Mutating an antibody Fv against chlorite dismutase

The antibody covers a patch of short strands and connecting loops on chlorite dismutase from Hyphomicrobiales, a surface that mixes hydrophobic side chains with polar groups and exposed backbone. All structures and binding effects described here are computed, not measured.

Target sequence: MPSHDNDNVTPVIFRACTFKEPEGRAAEITAVFPAELGAYDANTMSCYAHLGQHGICDVGWYIRTRPATPEEYADLKRELEAAPFGYRFKVYDRMQPWMRTARLAQERSLRGRGA

Starting Fv: VH: EVQLLESGGGLVQPGGSLRLSCAASGFTVIYYSMAWVRQAPGKGLEWVSLLYNPRDITYYADSVKGRFTISRDNSKNTLFLQMNRLRVEDTAVYFCVRLSLGIFTYFELWGRGTLVTVSS VL: DIQMTQSPSTLSASVGDRVTMTCRASQTVSSYLAWYQQKPGKAPKLLIYQASTLQSGIPSRFSGSGSGTEFTLTISSLQPDDVATYYCQQYYKLYTFGLGTKVEIK

The predicted pose of the binder on its target:
Amino acid sequence: MPSHDNDNVTPVIFRACTFKEPEGRAAEITAVFPAELGAYDANTMSCYAHLGQHGICDVGWYIRTRPATPEEYADLKRELEAAPFGYRFKVYDRMQPWMRTARLAQERSLRGRGA
Amino acid sequence: EVQLLESGGGLVQPGGSLRLSCAASGFTVIYYSMAWVRQAPGKGLEWVSLLYNPRDITYYADSVKGRFTISRDNSKNTLFLQMNRLRVEDTAVYFCVRLSLGIFTYFELWGRGTLVTVSS
Amino acid sequence: DIQMTQSPSTLSASVGDRVTMTCRASQTVSSYLAWYQQKPGKAPKLLIYQASTLQSGIPSRFSGSGSGTEFTLTISSLQPDDVATYYCQQYYKLYTFGLGTKVEIK
């Protein structure tokens, strides 16, 4: 399995989603990688939602969530730091302007390659 | 028109190897996570492997770990499944799938499938 | 591992009937459940995602409901074109399909 290990510290923001679930479940914790382009434009970001697969979220979803507390995200952080993923994190509590700038640069690179 | 077209299926002996290809048209594979799903003759569906974009993280069903490798060639807009040490129980139609976008993703677009038969 | 159990395995009904099939997960999958239709010799086609959201282009006679561990697919008025096998799939933790419900016309 590929991993993001060994040479970079990865910026991460852990978010708690408590809005609008079909049944009132406990807050769902999501690791958001705010400096990483998700899909097709800079409003999308890579993410990992608990137990098994990476996904893609957007700023619209992000602003409807709240920061997760260290107690809430501890298990998810440990999961991502362990093999096979092997992340080394710098945990932020909120989005920084440079993170969007990084996603914009990635978007331009992607569009130049596909043109 | 958005399409996935699998190729590379065929007859192979147990212990052999085979490489499946999935050519995407009408969209760019680097924007999406992609997967393989298989179906043994007369049986149900089984997820096999997932390639998560943009991080190139791979996931495998336990039944194929260590034997199968999912990969892509972005310049050819093509997904691959390398299958090694094949077993009779790997006999199936293999579908290439494109995942939905989102935090939890499902199988939105399916190819027509390619048949792999493993027998002596 | 999350196991998905579908029932019945085969369902026979007449054109126009309301048909209902069920899907049960061994543990909660929240609302992260999809339904697929597969006709003989064809690839599966997505019908419903997030338990109840109808995919674009799917006829409105299809509907889904449920959350947690129990889910239902309903065809309000069975048509000949609906003869197929229907699979549920959880996508909460990787992917697991049910074994399918085969729908036939009497």
């Amino acid at each position: 399995m590929p991993s993001h290990d060994n040479d970079n510290v990865t910026p991460v923001i852990f978010r708690a989603c408590t809005f609008k679930e079909p049944e009132g479940r406990a807050a769902e914790i999501t690791a958001v990688f705010p400096a990483e382009l998700g899909a097709y434009d800079a409003n999308t970001m890579s993410c990992y939602a608990h137990l098994g697969q990476h996904g893609i979220c957007d700023v619209g979803w992000y602003i409807r969530t709240r920061p997760a507390t260290p107690e809430e995200y501890a298990d998810l952080k440990r999961e991502l730091e362990a093999a096979p993923f092997g992340y080394r994190f710098k945990v932020y509590d909120r989005m920084q302007p440079w993170m969007r700038t990084a996603r914009l640069a990635q978007e331009r690179s992607l569009r130049g390659r596909g043109a | 028109e958005v399409q996935l077209l699998e190729s590379g299926g065929g007859l192979v002996q147990p212990g052999g190897s085979l490489r499946l290809s999935c050519a995407a048209s009408g969209f760019t594979v680097i924007y999406y996570s992609m997967a393989w799903v298989r179906q043994a003759p007369g049986k149900g569906l089984e997820w096999v492997s997932l390639l998560y974009n943009p991080r190139d993280i791979t996931y495998y069903a336990d039944s194929v770990k260590g034997r199968f490798t999912i990969s892509r060639d972005n310049s050819k807009n093509t997904l691959f499944l390398q299958m090694n040490r094949l077993r009779v129980e790997d006999t199936a139609v293999y579908f290439c799938v494109r995942l939905s976008l989102g935090i939890f993703t499902y199988f939105e677009l399916w190819g027509r499938g390619t048949l792999v038969t493993v027998s002596s | 591992d999350i196991q998905m159990t579908q029932s019945p395995s085969t369902l026979s009904a007449s054109v126009g009937d309301r048909v209902t099939m069920t899907c049960r997960a061994s543990q909660t999958v929240s609302s992260y459940l999809a339904w697929y239709q597969q006709k003989p010799g064809k690839a599966p086609k997505l019908l419903i995602y997030q338990a109840s959201t109808l995919q674009s282009g799917i006829p409105s006679r299809f509907s889904g409901s449920g959350s947690g561990t129990e889910f239902t697919l309903t065809i309000s008025s069975l048509q000949p074109d609906d003869v197929a096998t229907y699979y549920c799939q959880q996508y909460y933790k990787l992917y697991t399909f049910g074994l399918g419900t085969k729908v036939e016309i009497k």

HC and LC mark residues of the antibody's heavy and light chains, each numbered sequentially; all others belong to the target. Each mutant is built on the current lead, initially the starting Fv, and compared with it.

The first mutant is HC Tyr31Gly/Arg55Gly. HC Tyr31, in CDR-H1, rests against Tyr40 and Leu110. HC Arg55, in CDR-H2, forms a salt bridge with Glu36, hydrogen-bonds to Tyr87 and contacts Phe33. The pair is predicted to be severely damaging, and no reliable complex emerges. Glycine removes both side chains and loosens both loops, so either mutation could be responsible.

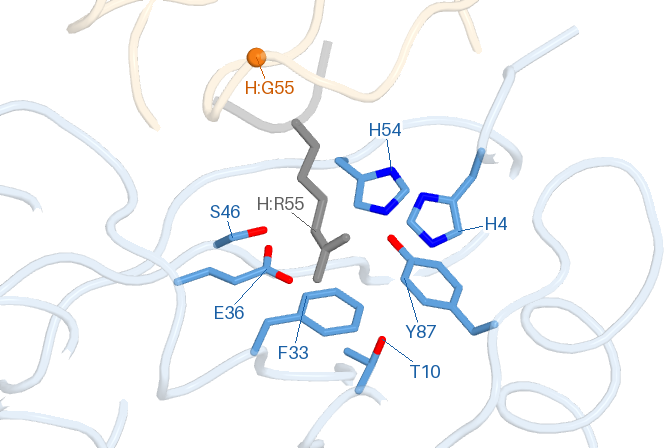
HC Arg55Gly near target Phe33, Glu36 and Tyr87, with the old side chain gray, the new residue orange and the target blue. Dashes in these pictures mark polar contacts in a single prediction; the text goes by what most predictions agree on, which may be fewer bonds.

HC Tyr31Gly/Phe104Tyr removes the same tyrosine and alters CDR-H3, where HC Phe104 lies against Glu28 and Ala49. This mutant is predicted to bind more tightly and becomes the current lead. HC Tyr104 contacts Ala49, His50 and Gln53 and hydrogen-bonds to His50, plausibly through its added hydroxyl. HC Gly31 only grazes the target, while HC Thr28 takes up Tyr40 and HC Asn53 bonds to the Gly38 backbone. Credit cannot be divided, but HC Tyr31 appears dispensable here, casting suspicion on the arginine's loss in the previous mutant.

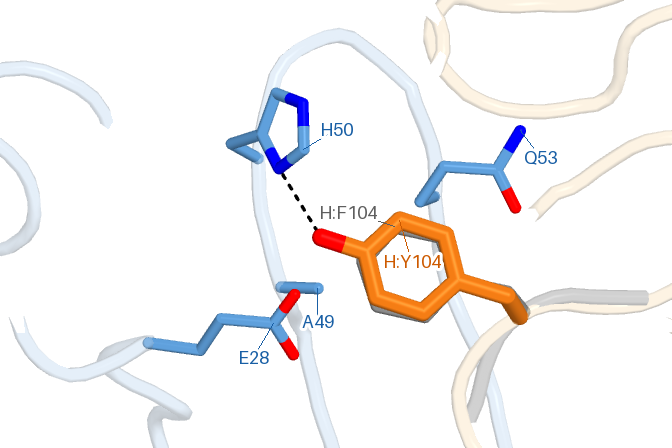
HC Phe104Tyr beside target Glu28, Ala49, His50 and Gln53.

HC Leu101Gln replaces a CDR-H3 leucine that now just brushes Ala39 and Ile56. The mutation is predicted to be tolerated, and the lead is unchanged. Glutamine settles against Ile56 and LC Ser30 gains a hydrogen bond to Glu28, without net benefit. This position apparently need not be hydrophobic.

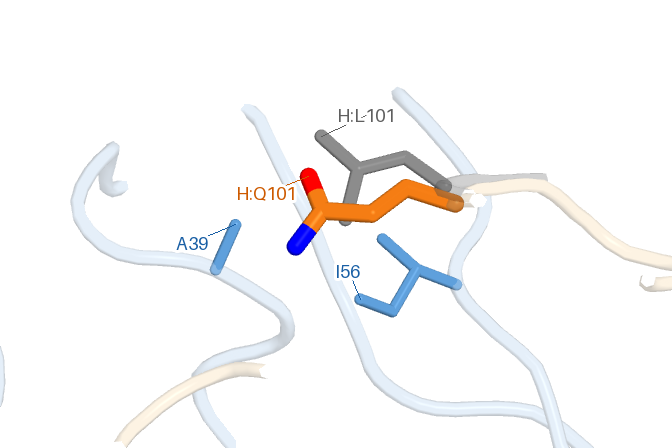
HC Leu101Gln with target Ala39 and Ile56.

HC Arg55Lys keeps the positive charge of the residue that pairs with Glu36 and both touches and hydrogen-bonds to Tyr87. Weaker binding is predicted, so arginine stays. Lysine preserves the salt bridge and hydrogen bond but no longer lies against Tyr87, and HC Thr28 loses Tyr40. Charge alone seems insufficient; arginine's flat guanidinium group may suit the aromatic neighbor better.

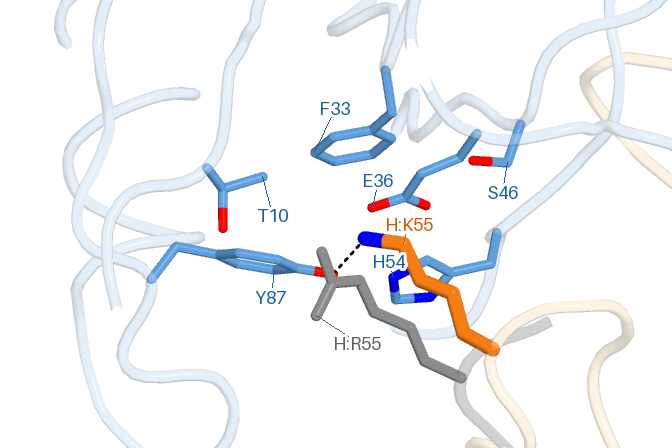
HC Arg55Lys near target Glu36 and Tyr87.

In CDR-L3, LC Tyr92Leu changes a residue that leans on His50 and hydrogen-bonds to it through the backbone. It is predicted to be damaging and is dropped. Leucine loses both interactions and only skims Glu28 and Leu51. An aromatic ring probably fits against the histidine better than a branched side chain.

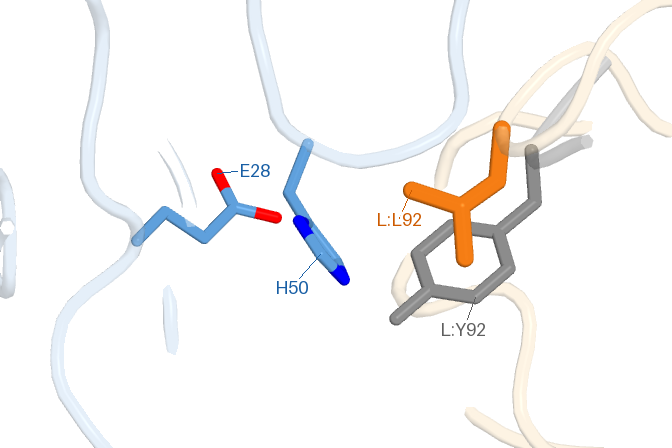
LC Tyr92Leu with target Glu28 and His50.

HC Tyr104Thr is next combined with LC Lys93Gly. The tyrosine meets Ala49, His50 and Gln53, and the lysine lies along Leu51. The mutant is predicted to bind more weakly and is set aside. Threonine contacts Leu51 instead of the tyrosine's partners, and glycine scarcely reaches the target. Lost coverage of this loop is a likely cause, though the two effects cannot be separated.

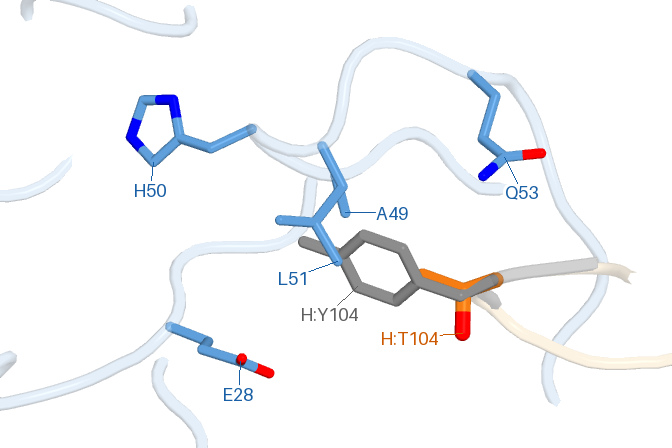
HC Tyr104Thr among target Ala49, His50, Leu51 and Gln53.

LC Tyr91Arg/Leu94Ala alters two residues whose backbones hydrogen-bond to Gln53; the leucine also covers Gly52. The combination is predicted to be highly damaging, with no dependable binding geometry, and is discarded. Backbone bonds can in principle survive substitution, so these side chains may matter by holding CDR-L3 in shape.

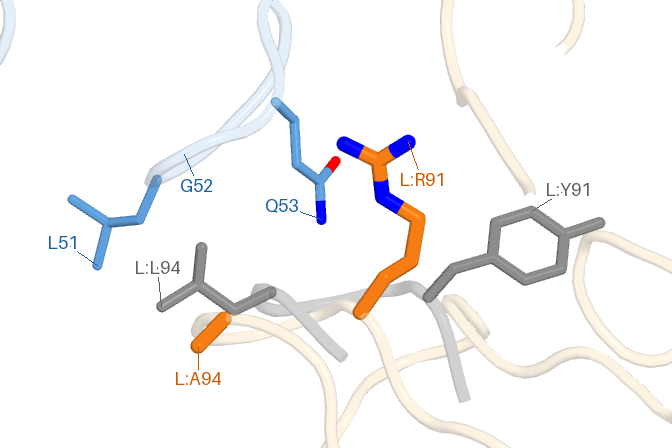
LC Tyr91Arg/Leu94Ala near target Leu51, Gly52 and Gln53.

HC Tyr52Phe/Leu101Gln/Gly102Ser/Ile103Val spans two loops. HC Tyr52 contacts Gly52 and His54 and bonds to the Gly52 backbone, while HC Leu101 makes only glancing contact. HC Gly102 and Ile103 pair backbone to backbone with Ile56, and the isoleucine sits against Cys47, Cys57 and Trp61. Together the mutations are predicted to be advantageous, and all four enter the lead. Phenylalanine keeps His54 but gives up the hydrogen bond, glutamine meets Ile56, and serine and valine preserve their predecessors' contacts. These small differences do not explain the gain, although serine might stiffen the loop.

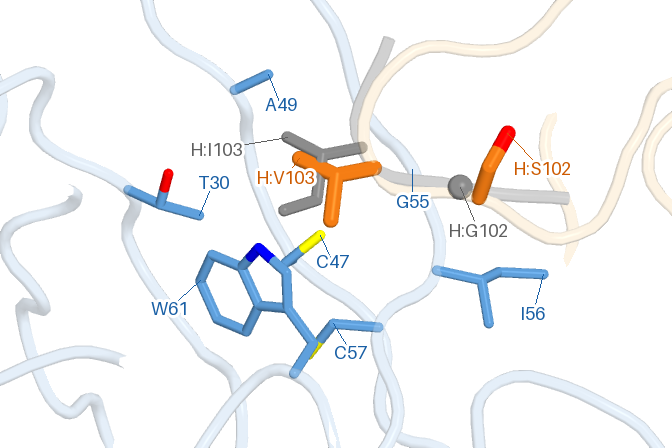
HC Gly102Ser and Ile103Val beside target Cys47, Ile56, Cys57 and Trp61.

Another mutant joins HC Gly31Arg/Arg55Leu/Tyr104Asp with LC Tyr32Trp. HC Gly31 and LC Tyr32 lie at the fringe of the target, whereas HC Arg55 holds Glu36 and Tyr87, and HC Tyr104 bonds to His50. Binding is predicted to be far weaker, with no credible complex, and the lead stands. Leucine cannot form a salt bridge, and aspartate puts a negative charge near Glu28; either could contribute, as could the added bulk elsewhere.

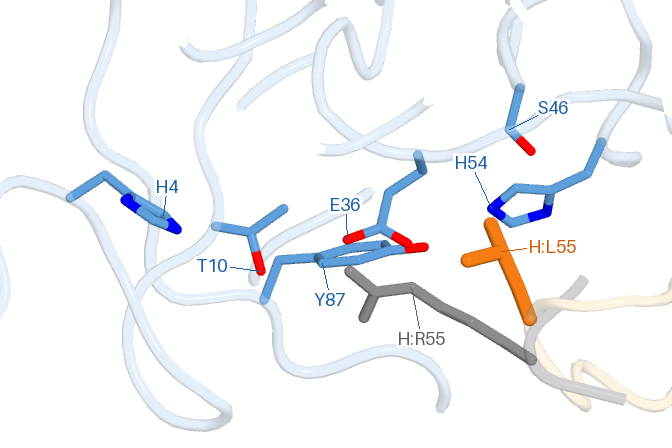
HC Arg55Leu near target Glu36 and Tyr87.

HC Thr105Ser with LC Thr53Asn changes one threonine that skirts Gln53 and Gly55 and another with no lasting target contact. Both together are predicted to be tolerated, without displacing the lead. The serine backbone bonds to Gln53, and the asparagine remains unengaged. Neither side chain seems to carry much of the interface.

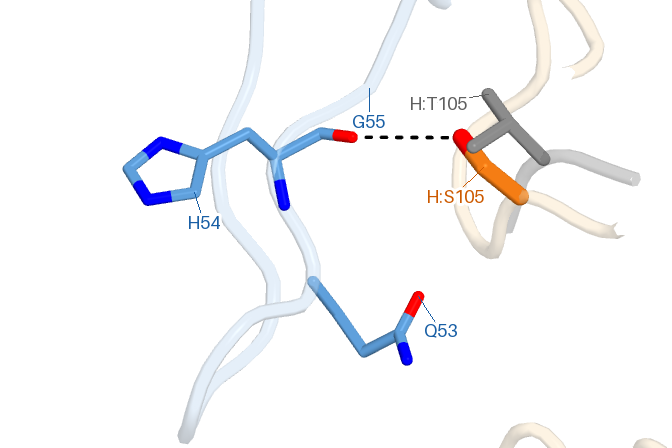
HC Thr105Ser with target Gln53, His54 and Gly55.

HC Tyr59Asn/Val103His is paired with LC Ser30Lys/Tyr92Val. HC Tyr59 bonds to His54 and touches Phe85, HC Val103 occupies the Cys47, Cys57 and Trp61 patch, LC Ser30 has no persistent partner, and LC Tyr92 rests on His50. This set is predicted to be very damaging and is rejected. Asparagine bonds to the Gly52 backbone instead, histidine trades Cys57 for Thr30, and lysine only grazes Glu28. LC Val92 and HC Tyr104 lose their respective contact and bond with His50. Removing two aromatic rings and placing a polar one in a hydrophobic patch may all contribute.

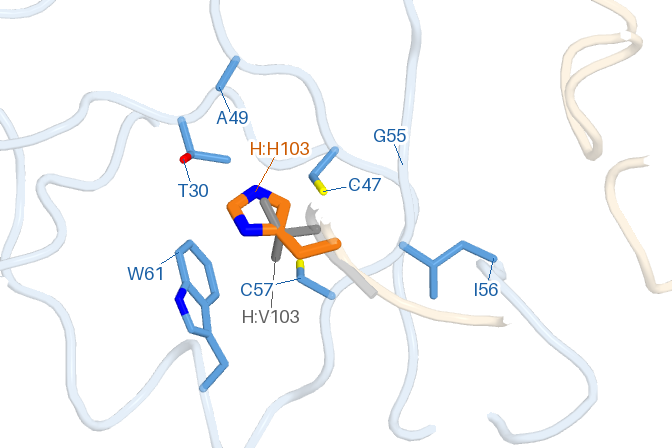
HC Val103His among target Thr30, Cys47, Cys57 and Trp61.

HC Asn53Gln lengthens a residue now in slight contact with Gly38. The predicted effect is neutral, so asparagine is retained. Glutamine finds no stable partner, suggesting that this contact matters little. The bond from HC Tyr104 to His50 also disappears, so that bond alone may not be decisive.

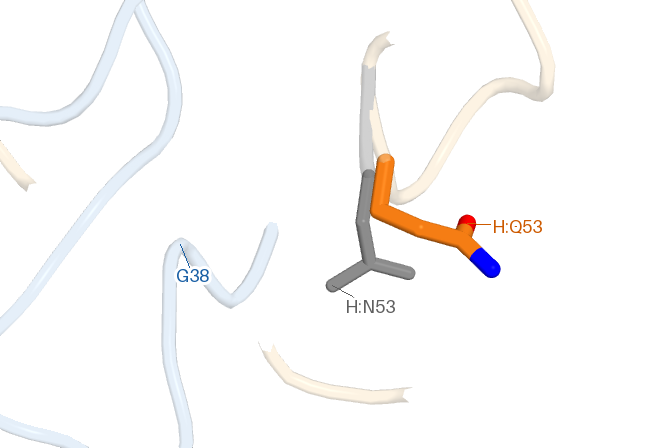
HC Asn53Gln near target Gly38.

HC Pro54Phe replaces a proline nestled against Glu36 and Ser46. This is predicted to be tolerated, and the lead keeps proline. The phenyl ring makes no sustained contact, while LC Tyr95 gains a hydrogen bond to Gln53, possibly offsetting the loss.

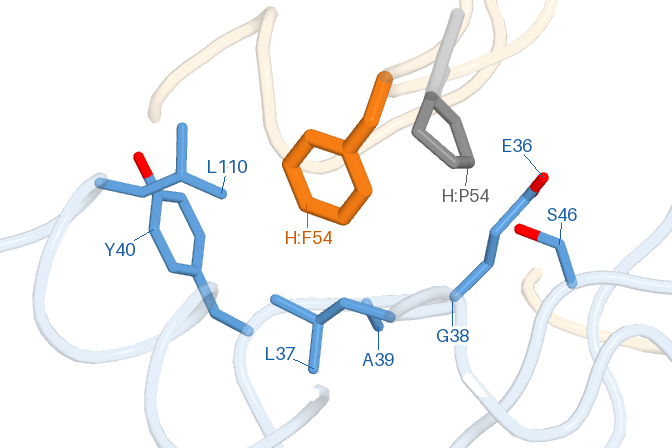
HC Pro54Phe with target Glu36, Leu37, Gly38 and Ser46.

HC Ile57Trp enlarges a CDR-H2 residue that touches His54. Tighter binding is predicted, and this mutant becomes the lead. Tryptophan keeps His54 and also reaches Pro84, Phe85 and Tyr87. Its broad indole probably covers a cluster of rings that isoleucine is too small to span.

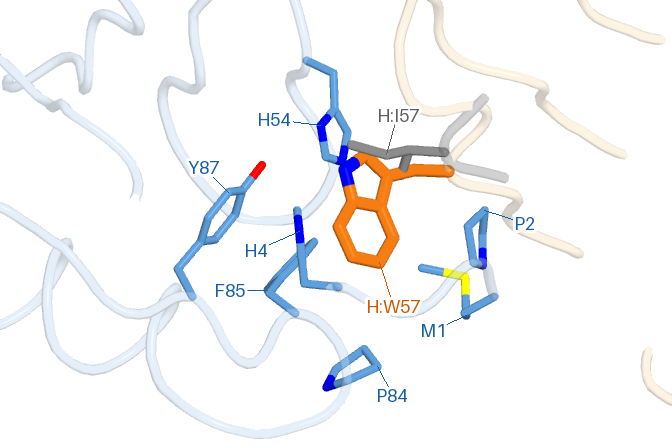
HC Ile57Trp beside target His54, Pro84, Phe85 and Tyr87.

HC Pro54Phe/Asp56Asn changes the proline against Glu36 and Ser46 along with an aspartate that has no regular target contact. The pair is predicted to bind more weakly and is not kept. Phenylalanine now reaches Leu37, Gly38 and Leu110 and asparagine stays free, but HC Tyr104 loses its bond to His50 and LC Tyr92 its contact there. Since HC Pro54Phe was tolerated earlier, the cost may come from the asparagine, the combination or the new HC Trp57 background.

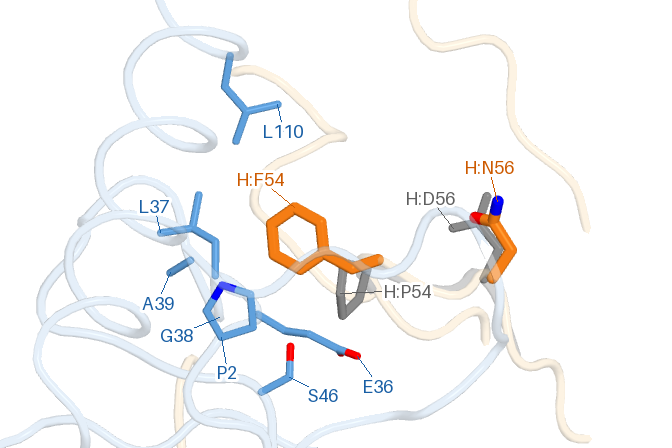
HC Pro54Phe/Asp56Asn near target Glu36, Leu37, Gly38 and Leu110.

The best design carries HC Tyr31Gly/Tyr52Phe/Ile57Trp/Leu101Gln/Gly102Ser/Ile103Val/Phe104Tyr with an unchanged LC. It is predicted to bind much more tightly than the starting Fv, and its interface is modelled with confidence.

Final Fv: VH: EVQLLESGGGLVQPGGSLRLSCAASGFTVIGYSMAWVRQAPGKGLEWVSLLFNPRDWTYYADSVKGRFTISRDNSKNTLFLQMNRLRVEDTAVYFCVRLSQSVYTYFELWGRGTLVTVSS VL: DIQMTQSPSTLSASVGDRVTMTCRASQTVSSYLAWYQQKPGKAPKLLIYQASTLQSGIPSRFSGSGSGTEFTLTISSLQPDDVATYYCQQYYKLYTFGLGTKVEIK

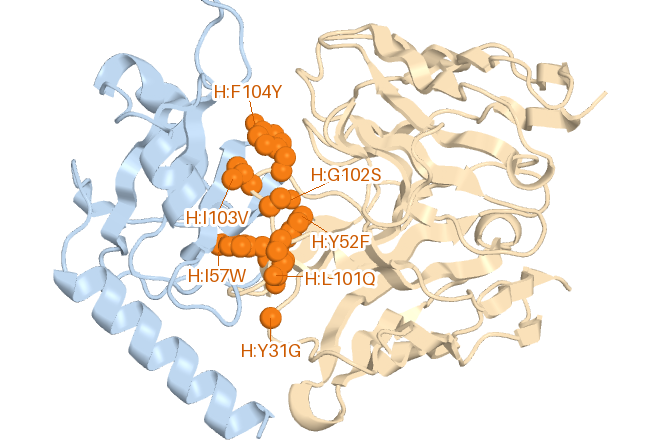
The final complex, with the target pale blue, the Fv pale orange and the mutated side chains as orange spheres.

Against this target, the predictions favor arginine at HC 55, facing Glu36 and Tyr87, and tryptophan at HC 57, covering His54, Pro84, Phe85 and Tyr87. They favor a CDR-H3 whose backbone pairs with Ile56 at HC 102 and 103, with a compact hydrophobic side chain at HC 103 for Cys47, Cys57 and Trp61. Tyrosine is preferred at LC 92 beside His50 and, on evidence from combined mutations, at HC 104 beside His50 and HC 59 beside His54. HC 53, 101 and 105 accept the modest changes tried. The predictions argue against replacing HC Arg55, even with lysine, stripping aromatic rings from around His50, and disturbing LC 91 to 94, which grip the target loop from His50 to Gln53.